Biochemist: Which surface does this 65-residue minibinder cover? Its target is a polymer-forming cytoskeletal protein from Crocinitomicaceae, or possibly one domain of it.

Target: MFKANASKEQSTGTNQINRIVEGTLIKGDIIADSNIRIDGKLIGNLKVNGKLVLGATGVIEGEITCLNASIEGKITGEVKVDGLLVLNETANIQGNIKTHKIGVLEGAEFTGQCIMSANTKQPLIEEIKLESKENPEMVY

Starting binder: DKPWVKMVPIYEDGLSADLYTIKENGKSLWVQKYDDLEFTVPFSYDLNKFIDEFYKELKKYLANQ

A model of the two together, with the target as the first chain:
């Protein structure tokens, strides 16, 4: 008799994640419609219609456009985030940022301009916030 | 000693100010400054709220020059 397993194998909404592991070098552009984690190096431009996670060993040189970002590694260039950019303790950014909201953990290094945008405002039904649950895309 | 974050928030109307970290008596603080207008909050303060609050005060400051 099998013990019924209540765990559904159904996805948690984060099953499809692009990952560039440490030791990988990409010279060129990346365009992704899914969340991406980068622990290697990118020389070129990155456009993500999702969340970017730059690991502590990750390095990006170029322009970045994404919906949300969590940065532990190094970025040289321009960073454009529609919503929330989080600079974690080891983050180092040389260049300029455009974002709606910015979080900074103690230890992060950044010197530059930060354009504050309002482009992630909820639609006209903003008062009907169903839950306090954060964006499920924040799960990695 | 040296600030580990030193940024210049640029608001949508083109106004800007200095925003940087300092250490004072072992505690990390955020400072926003424009001319004589200066505000300081603990590092744990909501940074986005601090940026928005300073922007409102900066507009009042400039209107009263």
């Amino acid at each position: 008799m099998f013990k019924a397993n209540a765990s559904k194998e159904q996805s948690t909404g984060t099953n499809q994640i692009n990952r560039i592991v440490e030791g990988t070098l990409i010279k060129g552009d990346i365009i992704a419609d899914s969340n991406i984690r980068i622990d290697g190096k990118l020389i070129g431009n990155l456009k993500v219609n999702g969340k970017l996670v730059l690991g502590a060993t990750g390095v990006i040189e170029g322009e970045i456009t994404c919906l949300n970002a969590s940065i532990e590694g190094k970025i040289t260039g321009e960073v454009k985030v529609d919503g929330l950019l989080v600079l974690n303790e080891t983050a180092n950014i040389q260049g300029n940022i455009k974002t709606h909201k910015i979080g900074v953990l103690e230890g992060a290094e950044f010197t530059g301009q930060c354009i504050m945008s309002a482009n992630t405002k909820q639609p006209l039904i903003e008062e009907i916030k169903l839950e306090s649950k954060e964006n499920p895309e924040m799960v990695y | 000693d040296k600030p580990w974050v030193k940024m210049v928030p640029i608001y949508e109307d083109g106004l800007s100010a200095d925003l940087y970290t300092i250490k004072e008596n072992g505690k990390s603080l955020w400072v926003q400054k424009y001319d004589d207008l200066e505000f300081t909050v603990p590092f744990s303060y909501d940074l986005n709220k601090f940026i928005d609050e300073f922007y409102k005060e900066l507009k009042k400051y400039l209107a009263n020059q």

Structural biologist: It covers the strands and loops from target Lys101 to Ala118. The binder's first strand pairs with the target backbone along Phe110 to Met116, and its helix lies against target Lys101 to Val104. Every structure, gain, loss and tie we discuss is a computational estimate, not a measurement. Each step makes a replacement in the working design, the best so far, and only improvements are carried forward.

Biochemist: In the binder's helix, Leu47 rests against target Val104. How does p.Leu47Phe look for binding?

Structural biologist: Very poor; predicted binding deteriorates sharply. The variant has no reliable placement on the target, so I can only infer that the ring is too bulky for leucine's space.

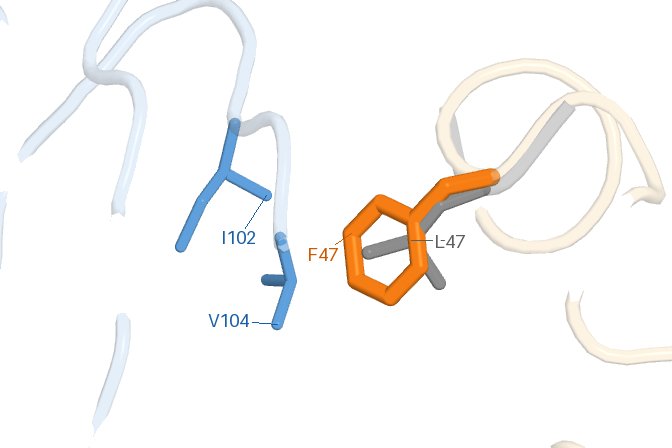
p.Leu47Phe laid onto the earlier pose, with the old side chain gray, the new one orange, and target Ile102 and Val104 blue. Only one of the repeated predictions is pictured each time, with dashes for its possible hydrogen bonds; the text follows the consensus of the predictions, so the two can differ.

Biochemist: Val5, in the binder's first strand, grazes target Val104, Ala108 and Phe110. Which binds more tightly, p.Val5Ile or the working design?

Structural biologist: Neither; they look equivalent in the predictions. Isoleucine settles against all three and target Glu109, while binder Trp4 gains contact with target Ala108. The extra contact brings no evident benefit, so valine stays.

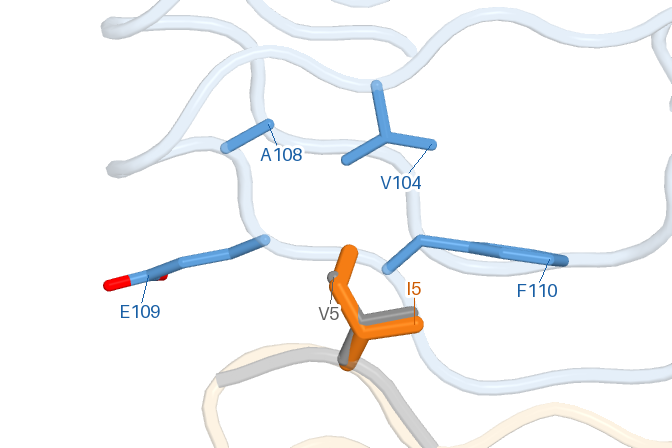
p.Val5Ile beside target Val104, Ala108, Glu109 and Phe110.

Biochemist: Further along, binder Ile10 touches target Gln113 and Ile115 and forms backbone hydrogen bonds with Cys114 and Met116. How does p.Ile10Pro fare?

Structural biologist: It is predicted to fare far worse, with no dependable pose. Proline has no amide hydrogen to donate and restricts the backbone, which probably breaks the strand pairing.

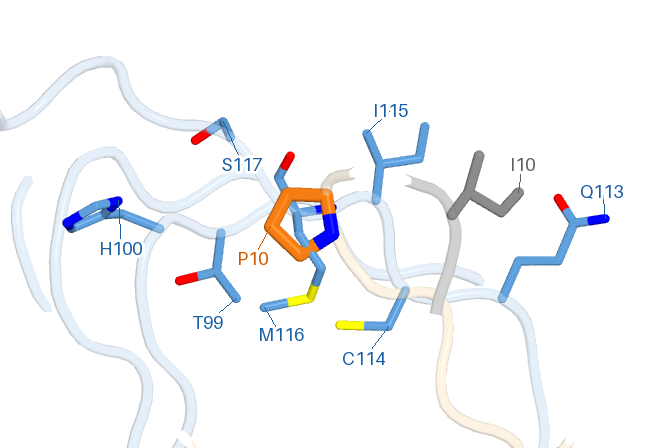
p.Ile10Pro laid onto the earlier pose, near target Gln113 to Ser117.

Biochemist: Phe43, in a binder loop, lies against target Val104, Leu105 and Glu106. What is the outlook for p.Phe43His?

Structural biologist: Poor; modelled binding weakens. Histidine keeps Leu105 and Glu106 but loses Val104, and binder Lys23 loses its salt bridge to Glu106. A smaller, more polar ring seems less able to cover the nonpolar valine.

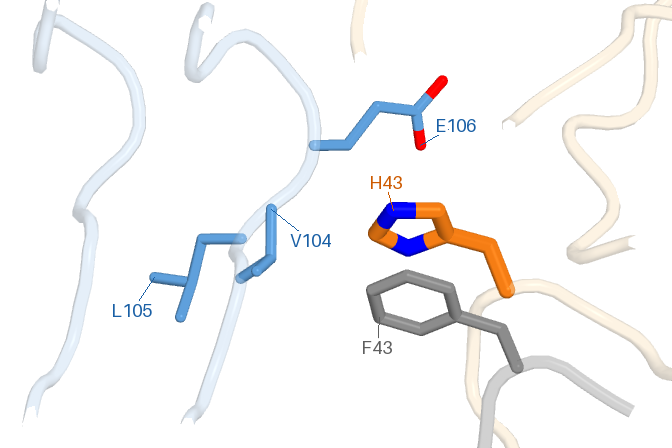
p.Phe43His with target Val104, Leu105 and Glu106.

Biochemist: Take that Lys23, which reaches target Glu106 from the binder's second strand. Does p.Lys23Arg or the working design bind more tightly?

Structural biologist: The working design, by a wide predicted margin. No trustworthy pose emerges, so contacts cannot explain it. Arginine keeps the positive charge, but its broader tip may fit badly.

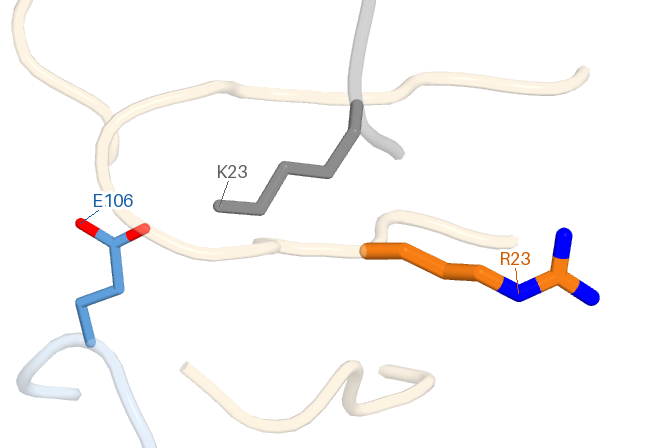
p.Lys23Arg laid onto the earlier pose, with target Glu106.

Biochemist: Asn48, in the binder's helix, touches target Lys101 and hydrogen-bonds to the backbone of Ile102. How does p.Asn48Tyr do?

Structural biologist: Much worse, by prediction, and its placement is uncertain. A large ring probably cannot reproduce the short amide's bond to the target backbone.

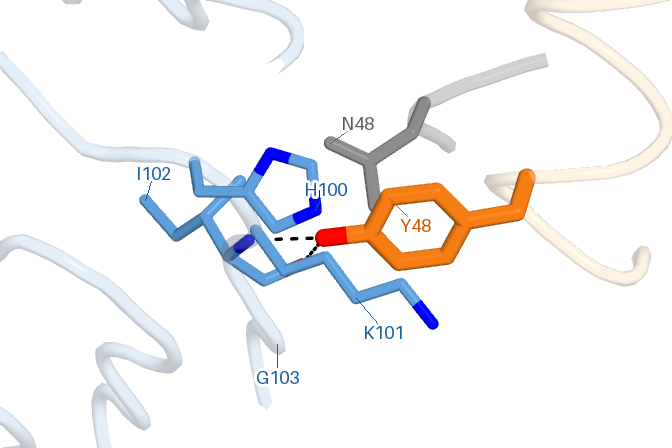
p.Asn48Tyr beside target His100 to Gly103.

Biochemist: Ser28, in the binder's third strand, hydrogen-bonds to target Glu106. How does p.Ser28Glu look?

Structural biologist: Unfavorable; computed binding declines. The new glutamate sits close to Glu106, the pose shifts, and binder Lys23 loses its salt bridge. Repulsion between the two negative charges is the likely cause.

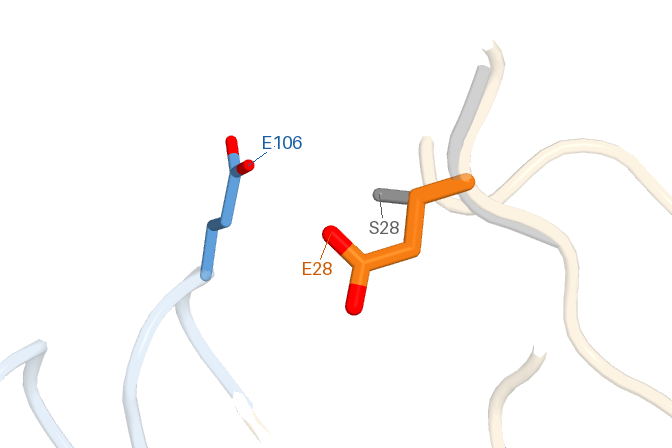
p.Ser28Glu near target Glu106, with the old binder laid onto the new pose.

Biochemist: Return to binder Leu47 and its contact with target Val104. Between p.Leu47Ala and the working design, which holds more tightly?

Structural biologist: The working design is expected to. Alanine loses Val104 and only brushes target Ile102. Together with the phenylalanine result, this suggests a space suited to a medium-sized side chain.

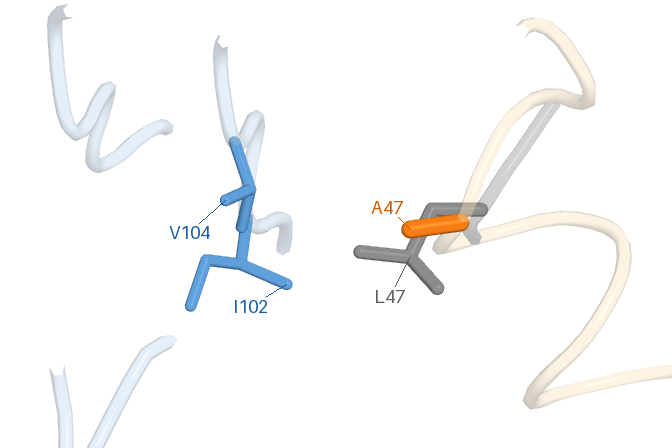
p.Leu47Ala with target Ile102 and Val104.

Biochemist: How does p.Asn48Trp fare, replacing the binder asparagine that meets target Lys101 and the Ile102 backbone?

Structural biologist: Far worse in the predictions, with no convincing bound arrangement. As with tyrosine, I suspect that aromatic bulk is a poor substitute for a compact hydrogen-bonding group.

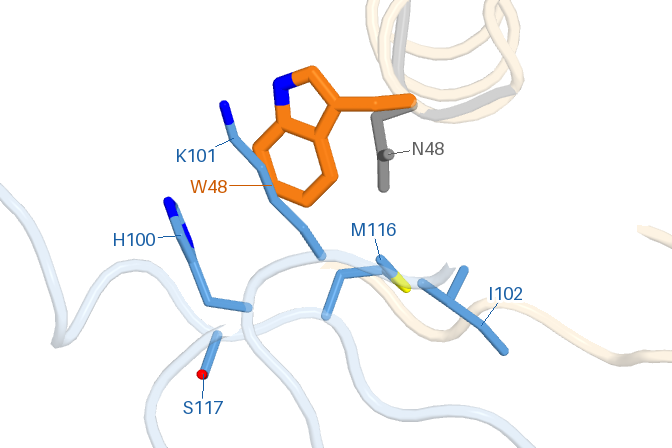
p.Asn48Trp laid onto the earlier pose, near target His100, Lys101, Ile102 and Met116.

Biochemist: And how does p.Leu47Asn look, putting an amide where the binder's leucine meets target Val104?

Structural biologist: Poor; predicted binding drops. Asparagine hydrogen-bonds to the backbone of target Ile102 and Val104. Binder Glu12 and Asn48 gain packing against target Ala118 and Ile102 respectively, while binder Lys23 loses its salt bridge. The new bonds apparently do not repay the lost nonpolar contact and the cost of stripping water from an amide.

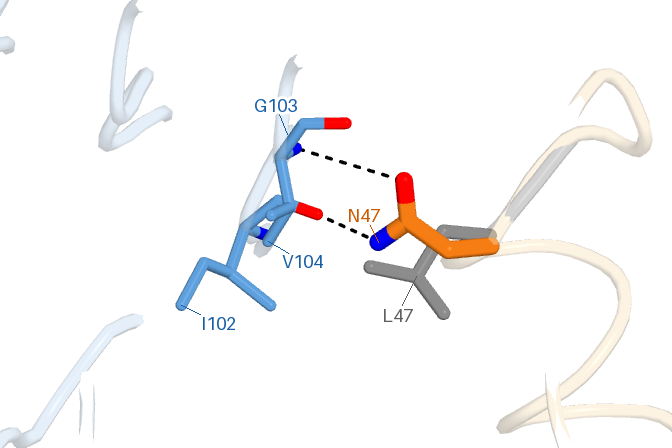
p.Leu47Asn beside target Ile102 to Val104, with the old binder laid onto the new pose.

Biochemist: Lys6, in the binder's first strand, makes backbone hydrogen bonds with target Phe110 and Gly112. Which is tighter, p.Lys6Pro or the working design?

Structural biologist: The working design, and the computed gap is large. Proline only skims those residues, the backbone bonds disappear, and so does binder Lys23's salt bridge. Again, proline seems incompatible with a position whose backbone pairs with the target.

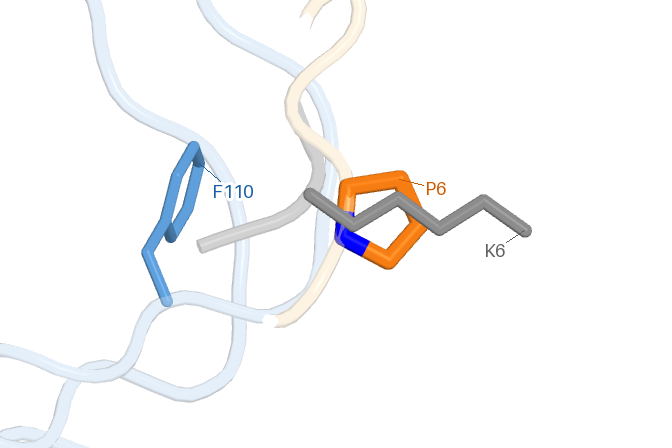
p.Lys6Pro near target Phe110, with the old binder laid onto the new pose.

Biochemist: Binder Phe43 covers target Val104, Leu105 and Glu106. Briefly, how does p.Phe43Trp compare?

Structural biologist: It is predicted to do worse. Tryptophan touches the same residues, so the contacts leave this unexplained. With histidine also behind, phenylalanine may simply have the most suitable size and polarity of the three.

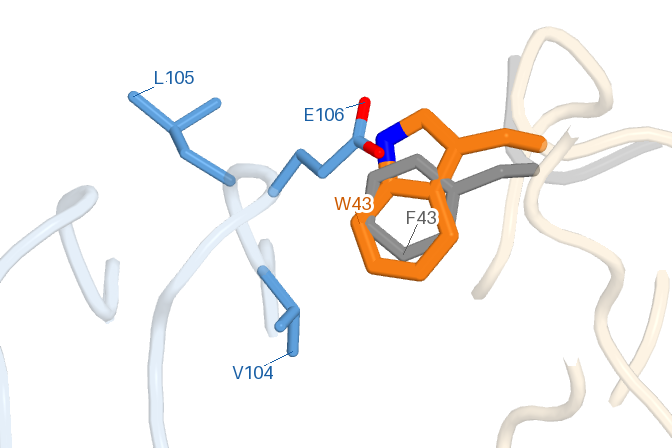
p.Phe43Trp against target Val104 to Glu106, with the old binder laid onto the new pose.

Biochemist: Trp4, in the loop before the binder's first strand, leans on target Glu106 and shares a backbone hydrogen bond with Phe110. How does p.Trp4Phe look?

Structural biologist: Promising: predicted binding improves, and Phe4 joins the working design. It keeps both interactions, so they do not account for the gain. Perhaps the smaller ring sits more easily beside the target loop.

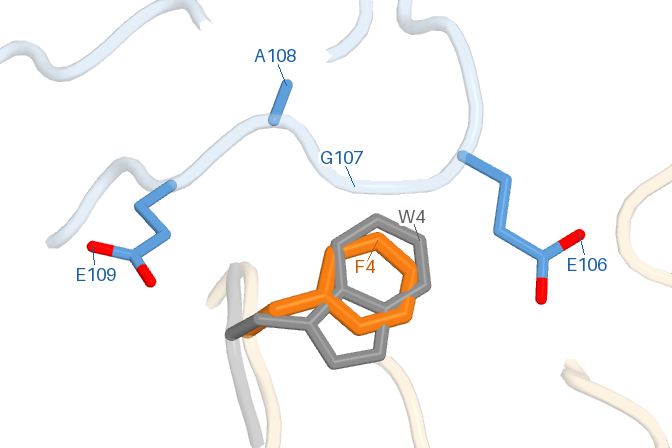
p.Trp4Phe beside target Glu106 to Glu109, with the old binder laid onto the new pose.

Biochemist: Leu29, in the binder's third strand, has no lasting contact with the target. Which binds better, p.Leu29Pro or the updated working design?

Structural biologist: The predictions strongly favor the working design. The variant cannot be placed with confidence. Proline may disrupt the binder's own sheet, where neighboring Ser28 and Trp30 are positioned to meet the target.

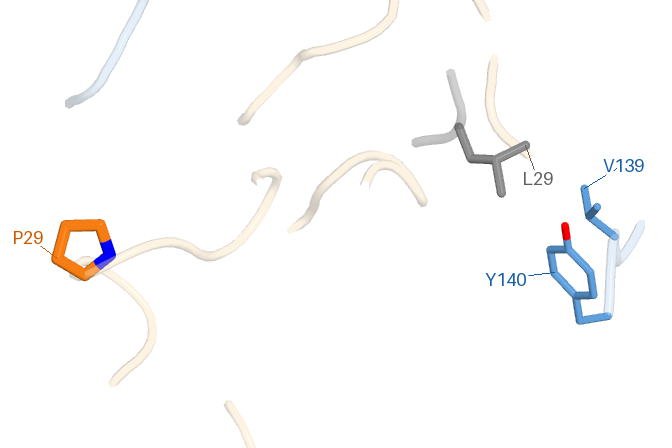
p.Leu29Pro laid onto the earlier pose, with target Val139 and Tyr140.

Biochemist: Glu12, in a binder loop, touches target Ala118 and hydrogen-bonds to its backbone. How does p.Glu12Asp fare?

Structural biologist: Far worse, as modelled, and without a reliable pose. Aspartate has the same charge but is one carbon shorter, so it may fail to reach that backbone.

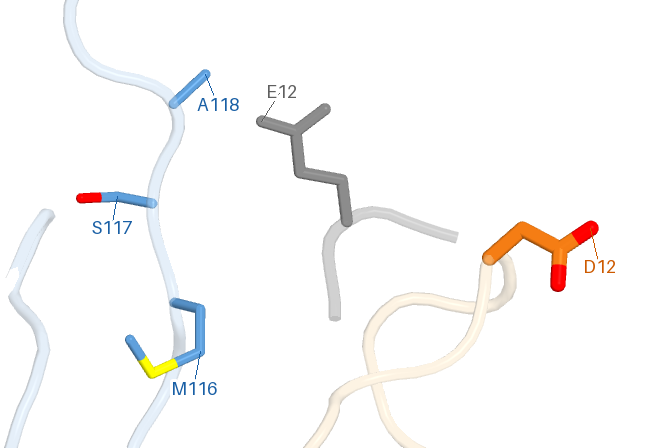
p.Glu12Asp laid onto the earlier pose, near target Met116, Ser117 and Ala118.

Biochemist: Pro42, in the binder's fourth strand, makes no consistent target contact. What is the outlook for p.Pro42Ser?

Structural biologist: Poor; expected binding weakens. Serine makes no consistent contact either, so the effect is presumably indirect. Proline's rigidity might help hold the adjacent Phe43 in position.

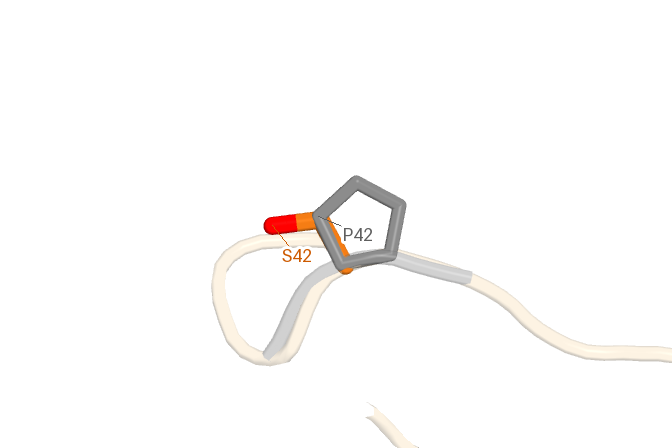
p.Pro42Ser with the old binder laid onto the new pose and no target residue close enough to draw.

Biochemist: Pro9, in the binder's first strand, lightly brushes target Cys114 and Met116. Which binds more tightly, p.Pro9Leu or the working design?

Structural biologist: The variant, by a large predicted margin, so it becomes the working design. Leucine nestles against target Met116. Binder Glu12 gains contact with target Ser117, while binder Val8 loses its contact with target Gln113. The benefit plausibly comes from covering the nonpolar methionine, from freeing the pairing strand of a proline, or from both.

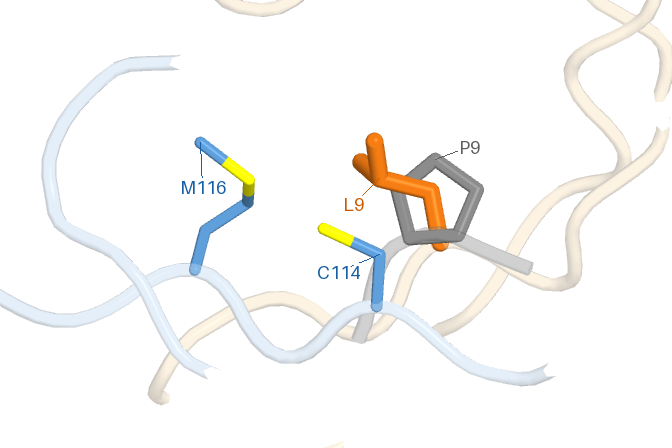
p.Pro9Leu with target Cys114 and Met116.

Biochemist: Which design is best overall?

Structural biologist: The one carrying p.Trp4Phe and p.Pro9Leu. It is predicted to bind far better than the starting binder, and its interface is modelled with confidence.

Final binder: DKPFVKMVLIYEDGLSADLYTIKENGKSLWVQKYDDLEFTVPFSYDLNKFIDEFYKELKKYLANQ

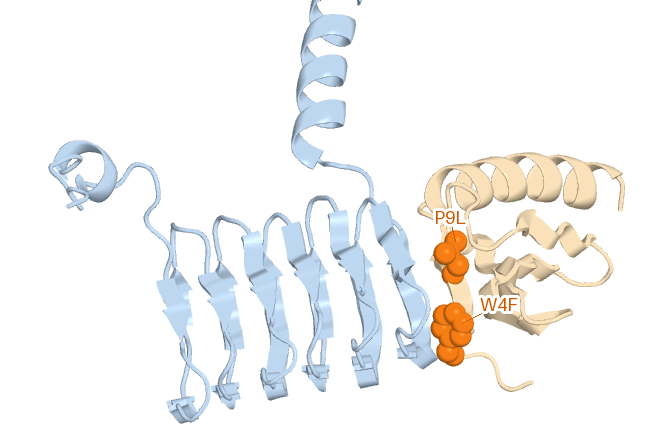
The final complex, with the target pale blue, the binder pale orange, and the changed side chains, Phe4 and Leu9, as orange spheres.

Biochemist: So what does this target want from a binder?

Structural biologist: The predictions favor a strand that pairs with target Phe110 to Met116 through the backbones of binder Lys6, Val8 and Ile10, assisted by Phe4, where phenylalanine outdoes tryptophan. Nonpolar side chains line that pairing: binder Met7 against target Phe110 and Cys114, Leu9 against target Met116, and Ile10 against target Gln113 and Ile115.

Around target Val104, they favor closely fitted nonpolar cover from binder Trp30, Phe43 and Leu47. Both larger and smaller side chains fall behind at positions 43 and 47. The preferred polar groups are a compact amide at binder 48 for the target's Ile102 backbone, serine at 28 for target Glu106, and glutamate's reach at 12 for target Ala118. Lysine is preferred to arginine at binder 23, although its salt bridge is not among the final design's modelled contacts.

They disfavor proline in the pairing strand or at binder 29, aromatic bulk at 47 or 48, and a negative charge facing target Glu106. The existing proline at binder 42, however, is favored over serine, even without a lasting target contact.